A binder for this site had to cover a chemically mixed surface on an IS200/IS605 family transposase from Holdemanella. Aromatic and polar side chains shared the target's strands, with basic residues in the loops and helices around them. The problem was to bury nonpolar surface without stranding charges or hydrogen-bonding groups.

Target sequence: MITITPKVNGMYRSSYSVYLLQYHIVTKYRNPVLQGSVKTSVYKTIEDMLEMFNCIIKEVNGKEDCMYLLIETLSDIKLHRLIQTLKTRSARFARRDYPDTVDKYYWKSYFWNNAYFVSTVSENTLANFETYIRKQGMKSKNRLIK

Starting design, a 91-residue minibinder: GDDEDDDAELEAELEEVADSPEEWAEILARRSIEGYKEAIEDLEDVELDEAEVASLRAQFIDTMVLQFRQVPGLSRAALEELARRYGLELR

Predicted complex (target, then binder):
Amino acid sequence: MITITPKVNGMYRSSYSVYLLQYHIVTKYRNPVLQGSVKTSVYKTIEDMLEMFNCIIKEVNGKEDCMYLLIETLSDIKLHRLIQTLKTRSARFARRDYPDTVDKYYWKSYFWNNAYFVSTVSENTLANFETYIRKQGMKSKNRLIK
Amino acid sequence: GDDEDDDAELEAELEEVADSPEEWAEILARRSIEGYKEAIEDLEDVELDEAEVASLRAQFIDTMVLQFRQVPGLSRAALEELARRYGLELR
């Protein structure tokens, strides 16, 4: 059953209690670890988990040292817990499956910075945020790592 | 086993320990503010006009309020004090 809900903290809604959210996360020390197999592993883990949480993925992109997520989520999602779970799982699998590559960048069990950006996205700014995220992916450095 | 110890170390690195809902809310605020600064730094290569920046900041501020409201056990008085401290509007 679809329920009409009032506007919630900068997010305009017409039916379900739904958040349109953007997240930005950064690798620890901004090391460019998100390349090759590590990048593929992290993206797959995050995308798989977002689907498990019933999030609709609008855009997932990033640079060698950061990721942007534009997602739609149903109702009472815990904003901090969601991103912490994504960080923990993606770091764990990347380190487990590609330890030689990850160890080039991190001498301890590091991967992500503790900081994260999260914000609602209004209908007035949705197209702009999708463009910003695509531009960030397009502006990723093409510099080769030998 | 050893894998559990590695996981606990990683989780401890990602999580600070808080003794109260108020302390946890302050940790969330600091992480969010630092994250906002990092995000803006990465967006410097994208041309944003002043209205777009103001809109982004306003949405970030509203989202901080939402995060505070998600802190279990945070009293209304504590929420109001945090809102005052960070210049947030409660709606």

Every structure described here, and every gain, loss or lack of change, was estimated by computation rather than measured. Each mutant was made from the current lead, initially the starting design, and compared with it.

The mutation p.Glu52Asp, in the binder's second helix, was predicted to be severely damaging. Glu52 had only grazed target Asn128, yet the mutant could not be placed reliably on the target. Aspartate keeps the charge but favors helices less, which may have mattered; the faint original contact did not explain so large an effect.

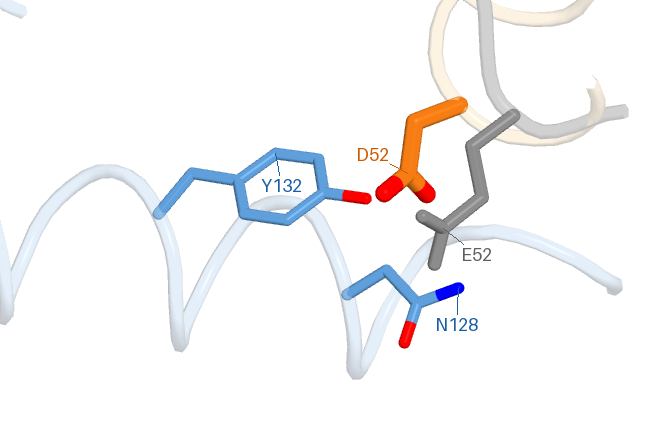
Close-up of p.Glu52Asp overlaid on the earlier pose, with the old side chain gray, the new one orange, and target Asn128 and Tyr132 blue. Dashes in these pictures mark polar contacts in a single prediction; the text follows the consensus of the predictions, so the two can differ.

Further along that helix, p.Leu56Asn was also predicted to be highly damaging. Leucine had rested against target Phe129, whereas asparagine found no lasting partner. The binder shifted, losing its Glu13 salt bridge to target Lys28 and its Leu14 contacts with target Gln84 and Lys87. A small polar amide was probably a poor match for the aromatic ring.

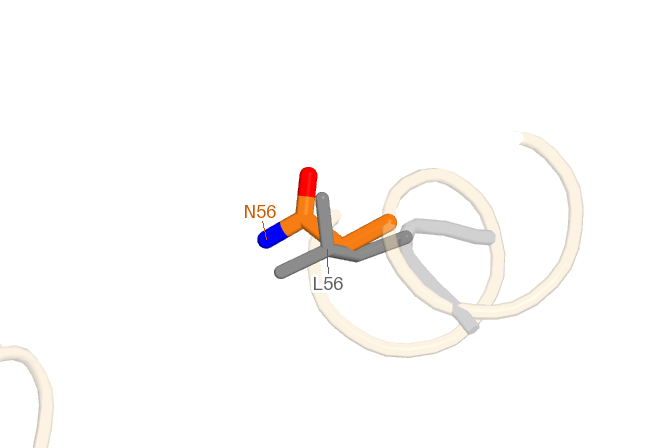
Close-up of p.Leu56Asn, with the old binder overlaid on the new pose.

Combining p.Tyr36Leu in the first helix with p.Leu56Ala in the second was predicted to be very damaging. The original side chains had lain against target Phe117 and Phe129, respectively, and no dependable pose emerged without them. Both replacements were smaller and plausibly left gaps, although their effects could not be separated.

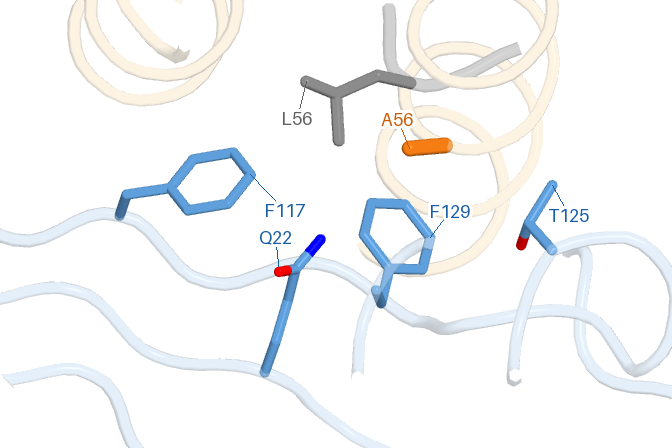
Close-up of p.Leu56Ala overlaid on the earlier pose, with target Gln22, Phe117, Thr125 and Phe129.

For p.Trp24Gln, in the first helix, the predicted effect was damaging. Tryptophan had leaned on target His80, but glutamine made no stable contact. As the binder moved, its Arg31 reached target Tyr116 and its Leu14 left target Lys87. A flexible amide presumably could not replace the broad face of an indole.

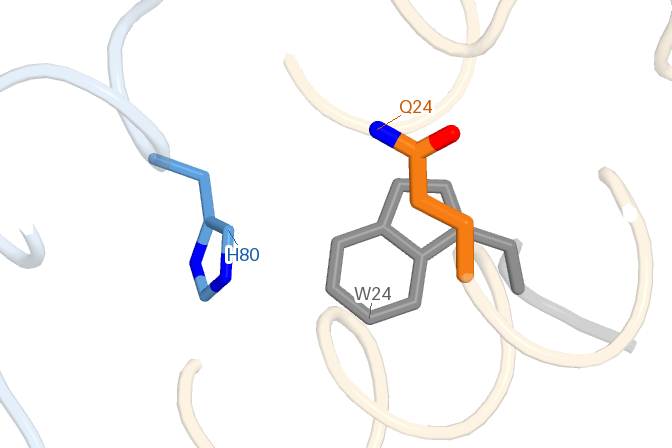
Close-up of p.Trp24Gln with target His80.

The second-helix mutation p.Phe60Ala was predicted to be strongly damaging. Phe60 had met target Phe117, and the alanine mutant had no credible pose. This single change suggested that the large ring was needed, whether to cover the target's strand, to support the binder's fold, or both.

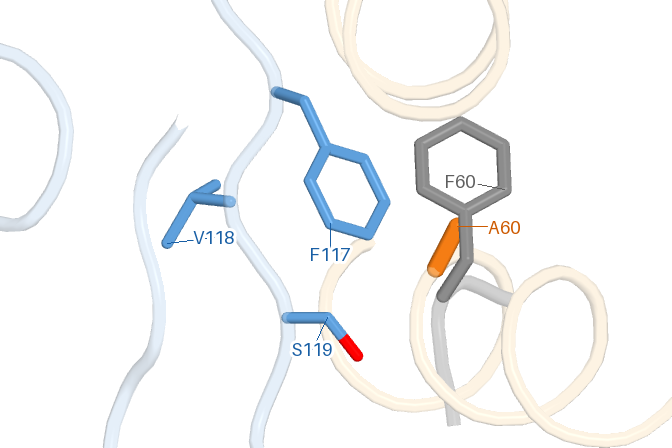
Close-up of p.Phe60Ala overlaid on the earlier pose, with target Phe117, Val118 and Ser119.

In the binder's N-terminal loop, p.Glu13Trp was predicted to be deeply damaging. Glutamate had formed a salt bridge with target Lys28, touched target Tyr110 and made a backbone hydrogen bond to target Asn114. With tryptophan, the binder's placement became uncertain. Lost charge pairing or added bulk could have been responsible.

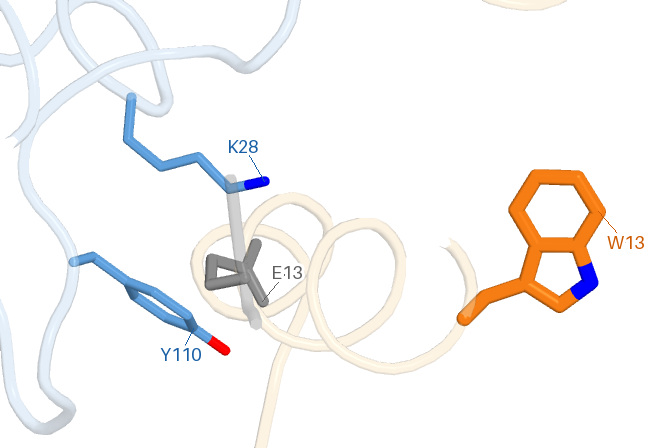
Close-up of p.Glu13Trp overlaid on the earlier pose, with target Lys28 and Tyr110.

Together, p.Gln67Met and p.Gln70Asn in the second helix were predicted to be severely damaging. Gln67 had touched target Leu79 and hydrogen-bonded to target Tyr116; methionine merely rested on the tyrosine. Gln70 had lain against target Lys78 and hydrogen-bonded to the backbone of target Ile77 and Leu79, but the shorter asparagine held none of these. Binder Leu14 did gain a contact with target Trp112. The missing hydrogen bonds offered a likely explanation, without singling out either mutation.

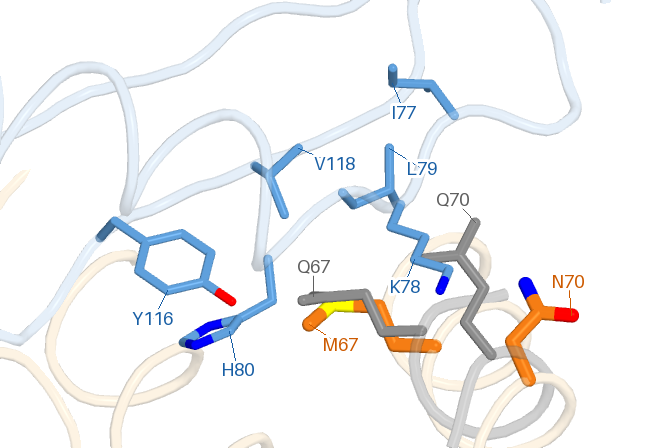
Close-up of p.Gln67Met and p.Gln70Asn with target Ile77, Lys78, Leu79 and Tyr116.

The prediction for p.Gly35Pro, within the first helix, was highly damaging. Glycine had sat lightly against target His24, Ala115, Tyr116 and Phe117, and no reliable complex was obtained with proline. Its ring adds bulk and removes a backbone hydrogen-bond donor, so it probably crowded the target or distorted the helix.

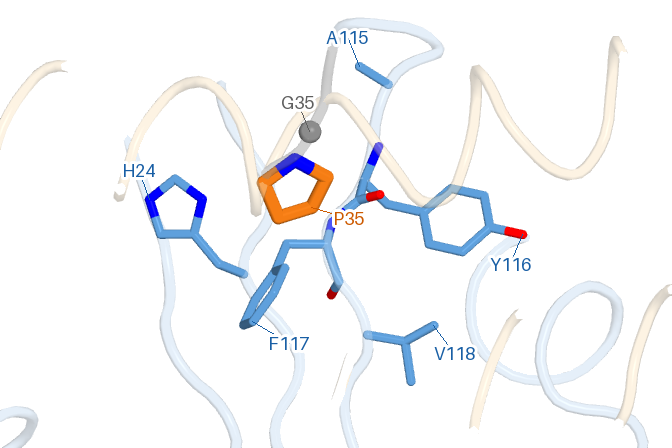
Close-up of p.Gly35Pro overlaid on the earlier pose, with target His24, Ala115, Tyr116 and Phe117.

The neighboring first-helix mutations p.Asp42Ile and p.Leu43Lys were jointly predicted to be damaging. Asp42 had hydrogen-bonded to target His24 and paired with target Arg30, while Leu43 had nestled against target Tyr132. Neither replacement kept a stable contact. The binder moved, and its Leu14, Glu38 and Val46 lost contacts too. Putting a hydrocarbon opposite a charge, and a charge opposite a ring, plausibly mismatched both sites.

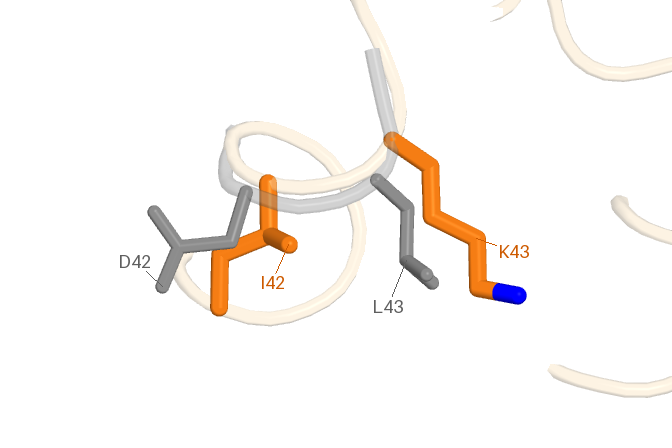
Close-up of p.Asp42Ile and p.Leu43Lys, with the old binder overlaid on the new pose.

A mutant carrying p.Glu9Asp in the N-terminal loop and p.Arg69Asp in the second helix was predicted to be very damaging. Glu9 had only brushed target Ser109, and Arg69 had no regular target partner, yet the mutant lacked a trustworthy pose. The contacts did not account for this result.

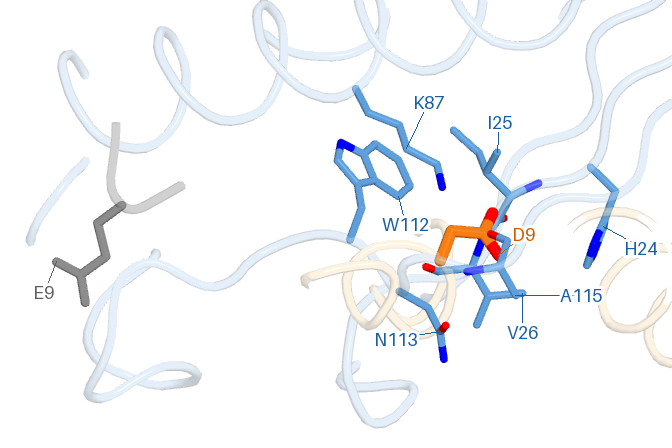
Close-up of p.Glu9Asp overlaid on the earlier pose, with target residues including His24, Lys87, Trp112 and Asn113.

The second-helix pair p.Leu56Met and p.Gln70Trp was predicted to be tolerated, with no real gain. Methionine preserved the contact with target Phe129, consistent with a preference for a sizable nonpolar residue there. Tryptophan lost glutamine's hold on target residues 77 to 79. In a shifted pose, binder Arg31 and Ser32 met target Tyr116 and binder Asp42 made a backbone hydrogen bond to target Tyr132, while binder Glu13 and Leu14 lost contacts. These exchanges may have balanced out. The starting design remained the current lead.

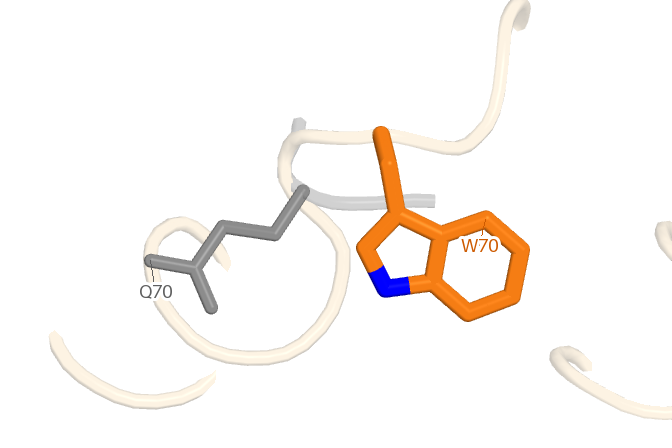
Close-up of p.Gln70Trp, with the old binder overlaid on the new pose.

Pairing p.Ala39Met in the first helix with p.Gln59Ser in the second was predicted to be advantageous. Methionine kept alanine's partners, target His24 and Phe117, and its longer side chain may have covered them more fully. Gln59 had touched target Thr120 and hydrogen-bonded to the backbone of target Ser122; Ser59 instead made a backbone hydrogen bond to target Ser119. Binder Asp42 gained a hydrogen bond to target Tyr68, while binder Val46 left target Lys135. Neither mutation could be credited alone, and both were carried into the new current lead.

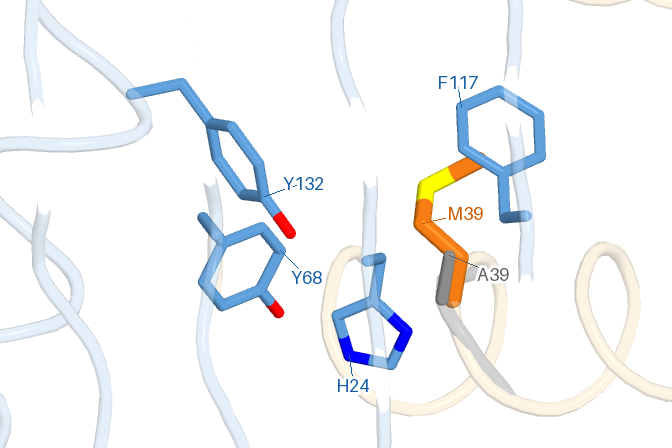
Close-up of p.Ala39Met with target His24, Tyr68, Phe117 and Tyr132.

On that background, p.Ile40Arg in the first helix and p.Leu66Ile in the second were predicted to be advantageous. Position 40 had no consistent target contact before or after. Ile66 retained leucine's contact with target Tyr19 and also reached target Leu79. Binder Gln67 settled against target Tyr116, although the bond from binder Asp42 to target Tyr68 disappeared. The branched isoleucine may have fitted better, or arginine may have suited the binder's own surface. Both joined the current lead.

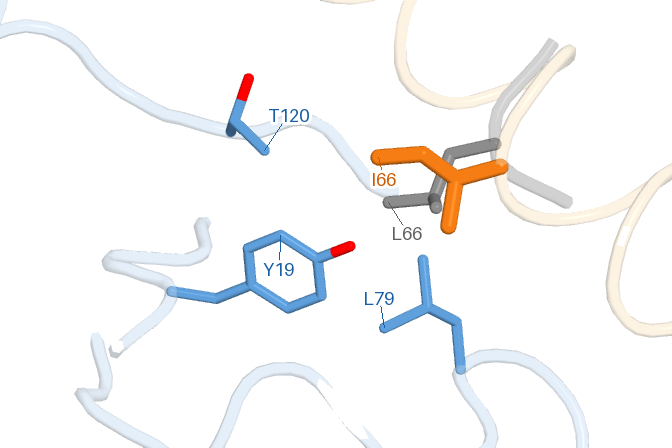
Close-up of p.Leu66Ile with target Tyr19, Leu79 and Thr120.

The mutation p.Ile61His, in the second helix, was predicted to be advantageous and was kept in the current lead. Neither side chain had a persistent target partner, so the contacts left the gain unexplained. An effect within the binder itself was possible.

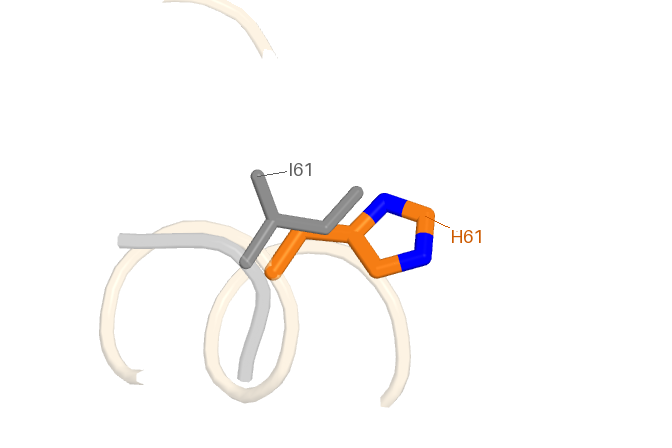
Close-up of p.Ile61His.

In the first helix, p.Arg31Met was predicted to be tolerated. In the current lead, arginine lay against target Asn114 and Tyr116, and its backbone hydrogen-bonded to that of the tyrosine. Methionine instead touched target His80, Asn114 and Ala115, while binder Gln67 stopped resting on target Tyr116. The charge therefore seemed dispensable, but with no gain the mutation was not kept.

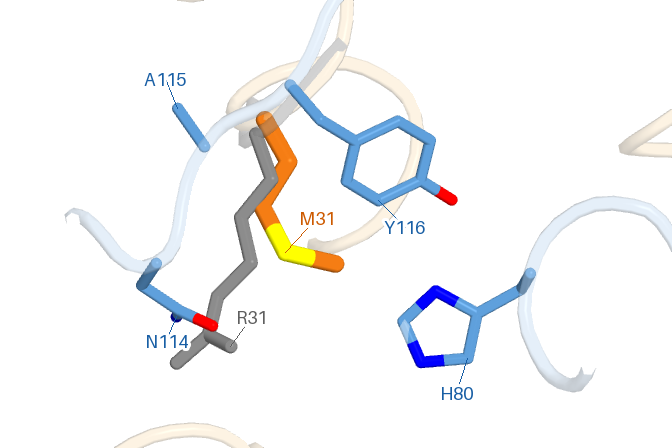
Close-up of p.Arg31Met with target His80, Asn114, Ala115 and Tyr116.

The combination of p.Leu10Phe in the N-terminal loop and p.Glu38Gln in the first helix was predicted to be tolerated. Position 10 traded a glancing contact with target Ser109 for one with target Thr88. Gln38 kept glutamate's contact with target Val26 and its backbone hydrogen bond to target Arg30, but lost the salt bridge. Binder Glu41 paired with that arginine instead, perhaps compensating, while the backbone bond between binder Arg31 and target Tyr116 was lost. Neither mutation was adopted.

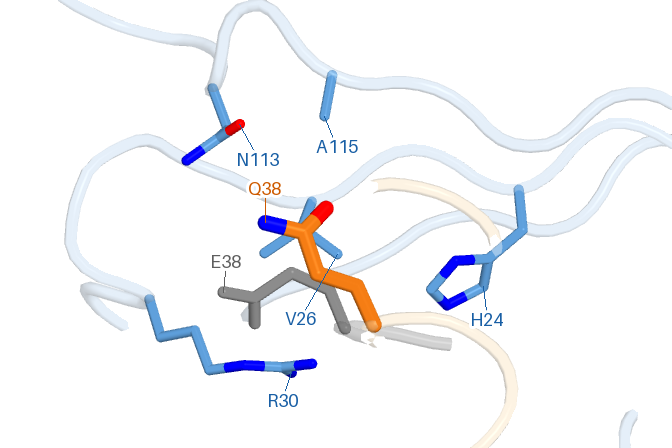
Close-up of p.Glu38Gln with target His24, Val26, Arg30, Asn113 and Ala115.

The best design overall carried p.Ala39Met, p.Ile40Arg, p.Gln59Ser, p.Ile61His and p.Leu66Ile. It was predicted to be far better than the start, with a confidently modelled interface.

Final design: GDDEDDDAELEAELEEVADSPEEWAEILARRSIEGYKEMREDLEDVELDEAEVASLRASFHDTMVIQFRQVPGLSRAALEELARRYGLELR

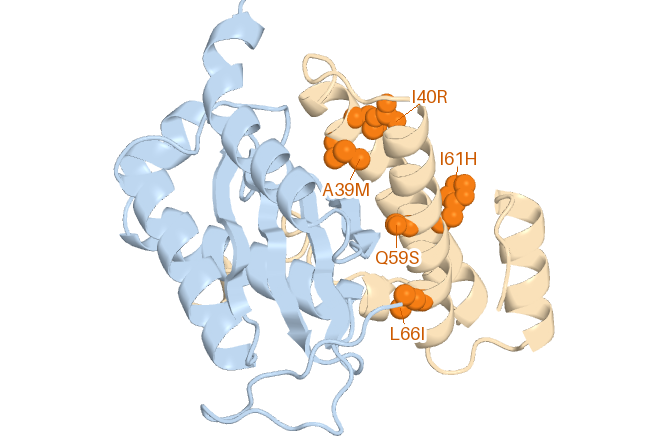
The whole final complex, with the target pale blue, the binder pale orange and side chains that differed from the start as orange spheres.

The predictions favored a nonpolar center with polar partners around it. Binder Tyr36, Met39 and Phe60 covered target Phe117, binder Trp24 and Leu28 met target His80, and binder Ile66 lay on target Tyr19. Aromatic side chains were preferred at 24 and 60 over the replacements tried. Acidic side chains near target Arg30 also appeared useful: binder Asp42 paired with it and with target Lys63, while binder Glu41 seemed able to stand in for Glu38. Binder Ser59, Thr63 and Gln67 supplied hydrogen bonds to the target's strand from Tyr116 to Thr120. Binder Gln70 bonded to the target's backbone nearby, though it could be replaced in a shifted pose.

The predictions argued against proline at binder position 35, shrinking the aromatic side chains, and changing Asp42 and Leu43 together to mismatched chemistry. They also favored leucine or methionine at 56 and glutamate over tryptophan at 13, although neither position held a steady contact in the final model. Even a conservative change at the edge, as at Glu52, could be costly, so a faint contact was no guarantee that a position was free to vary.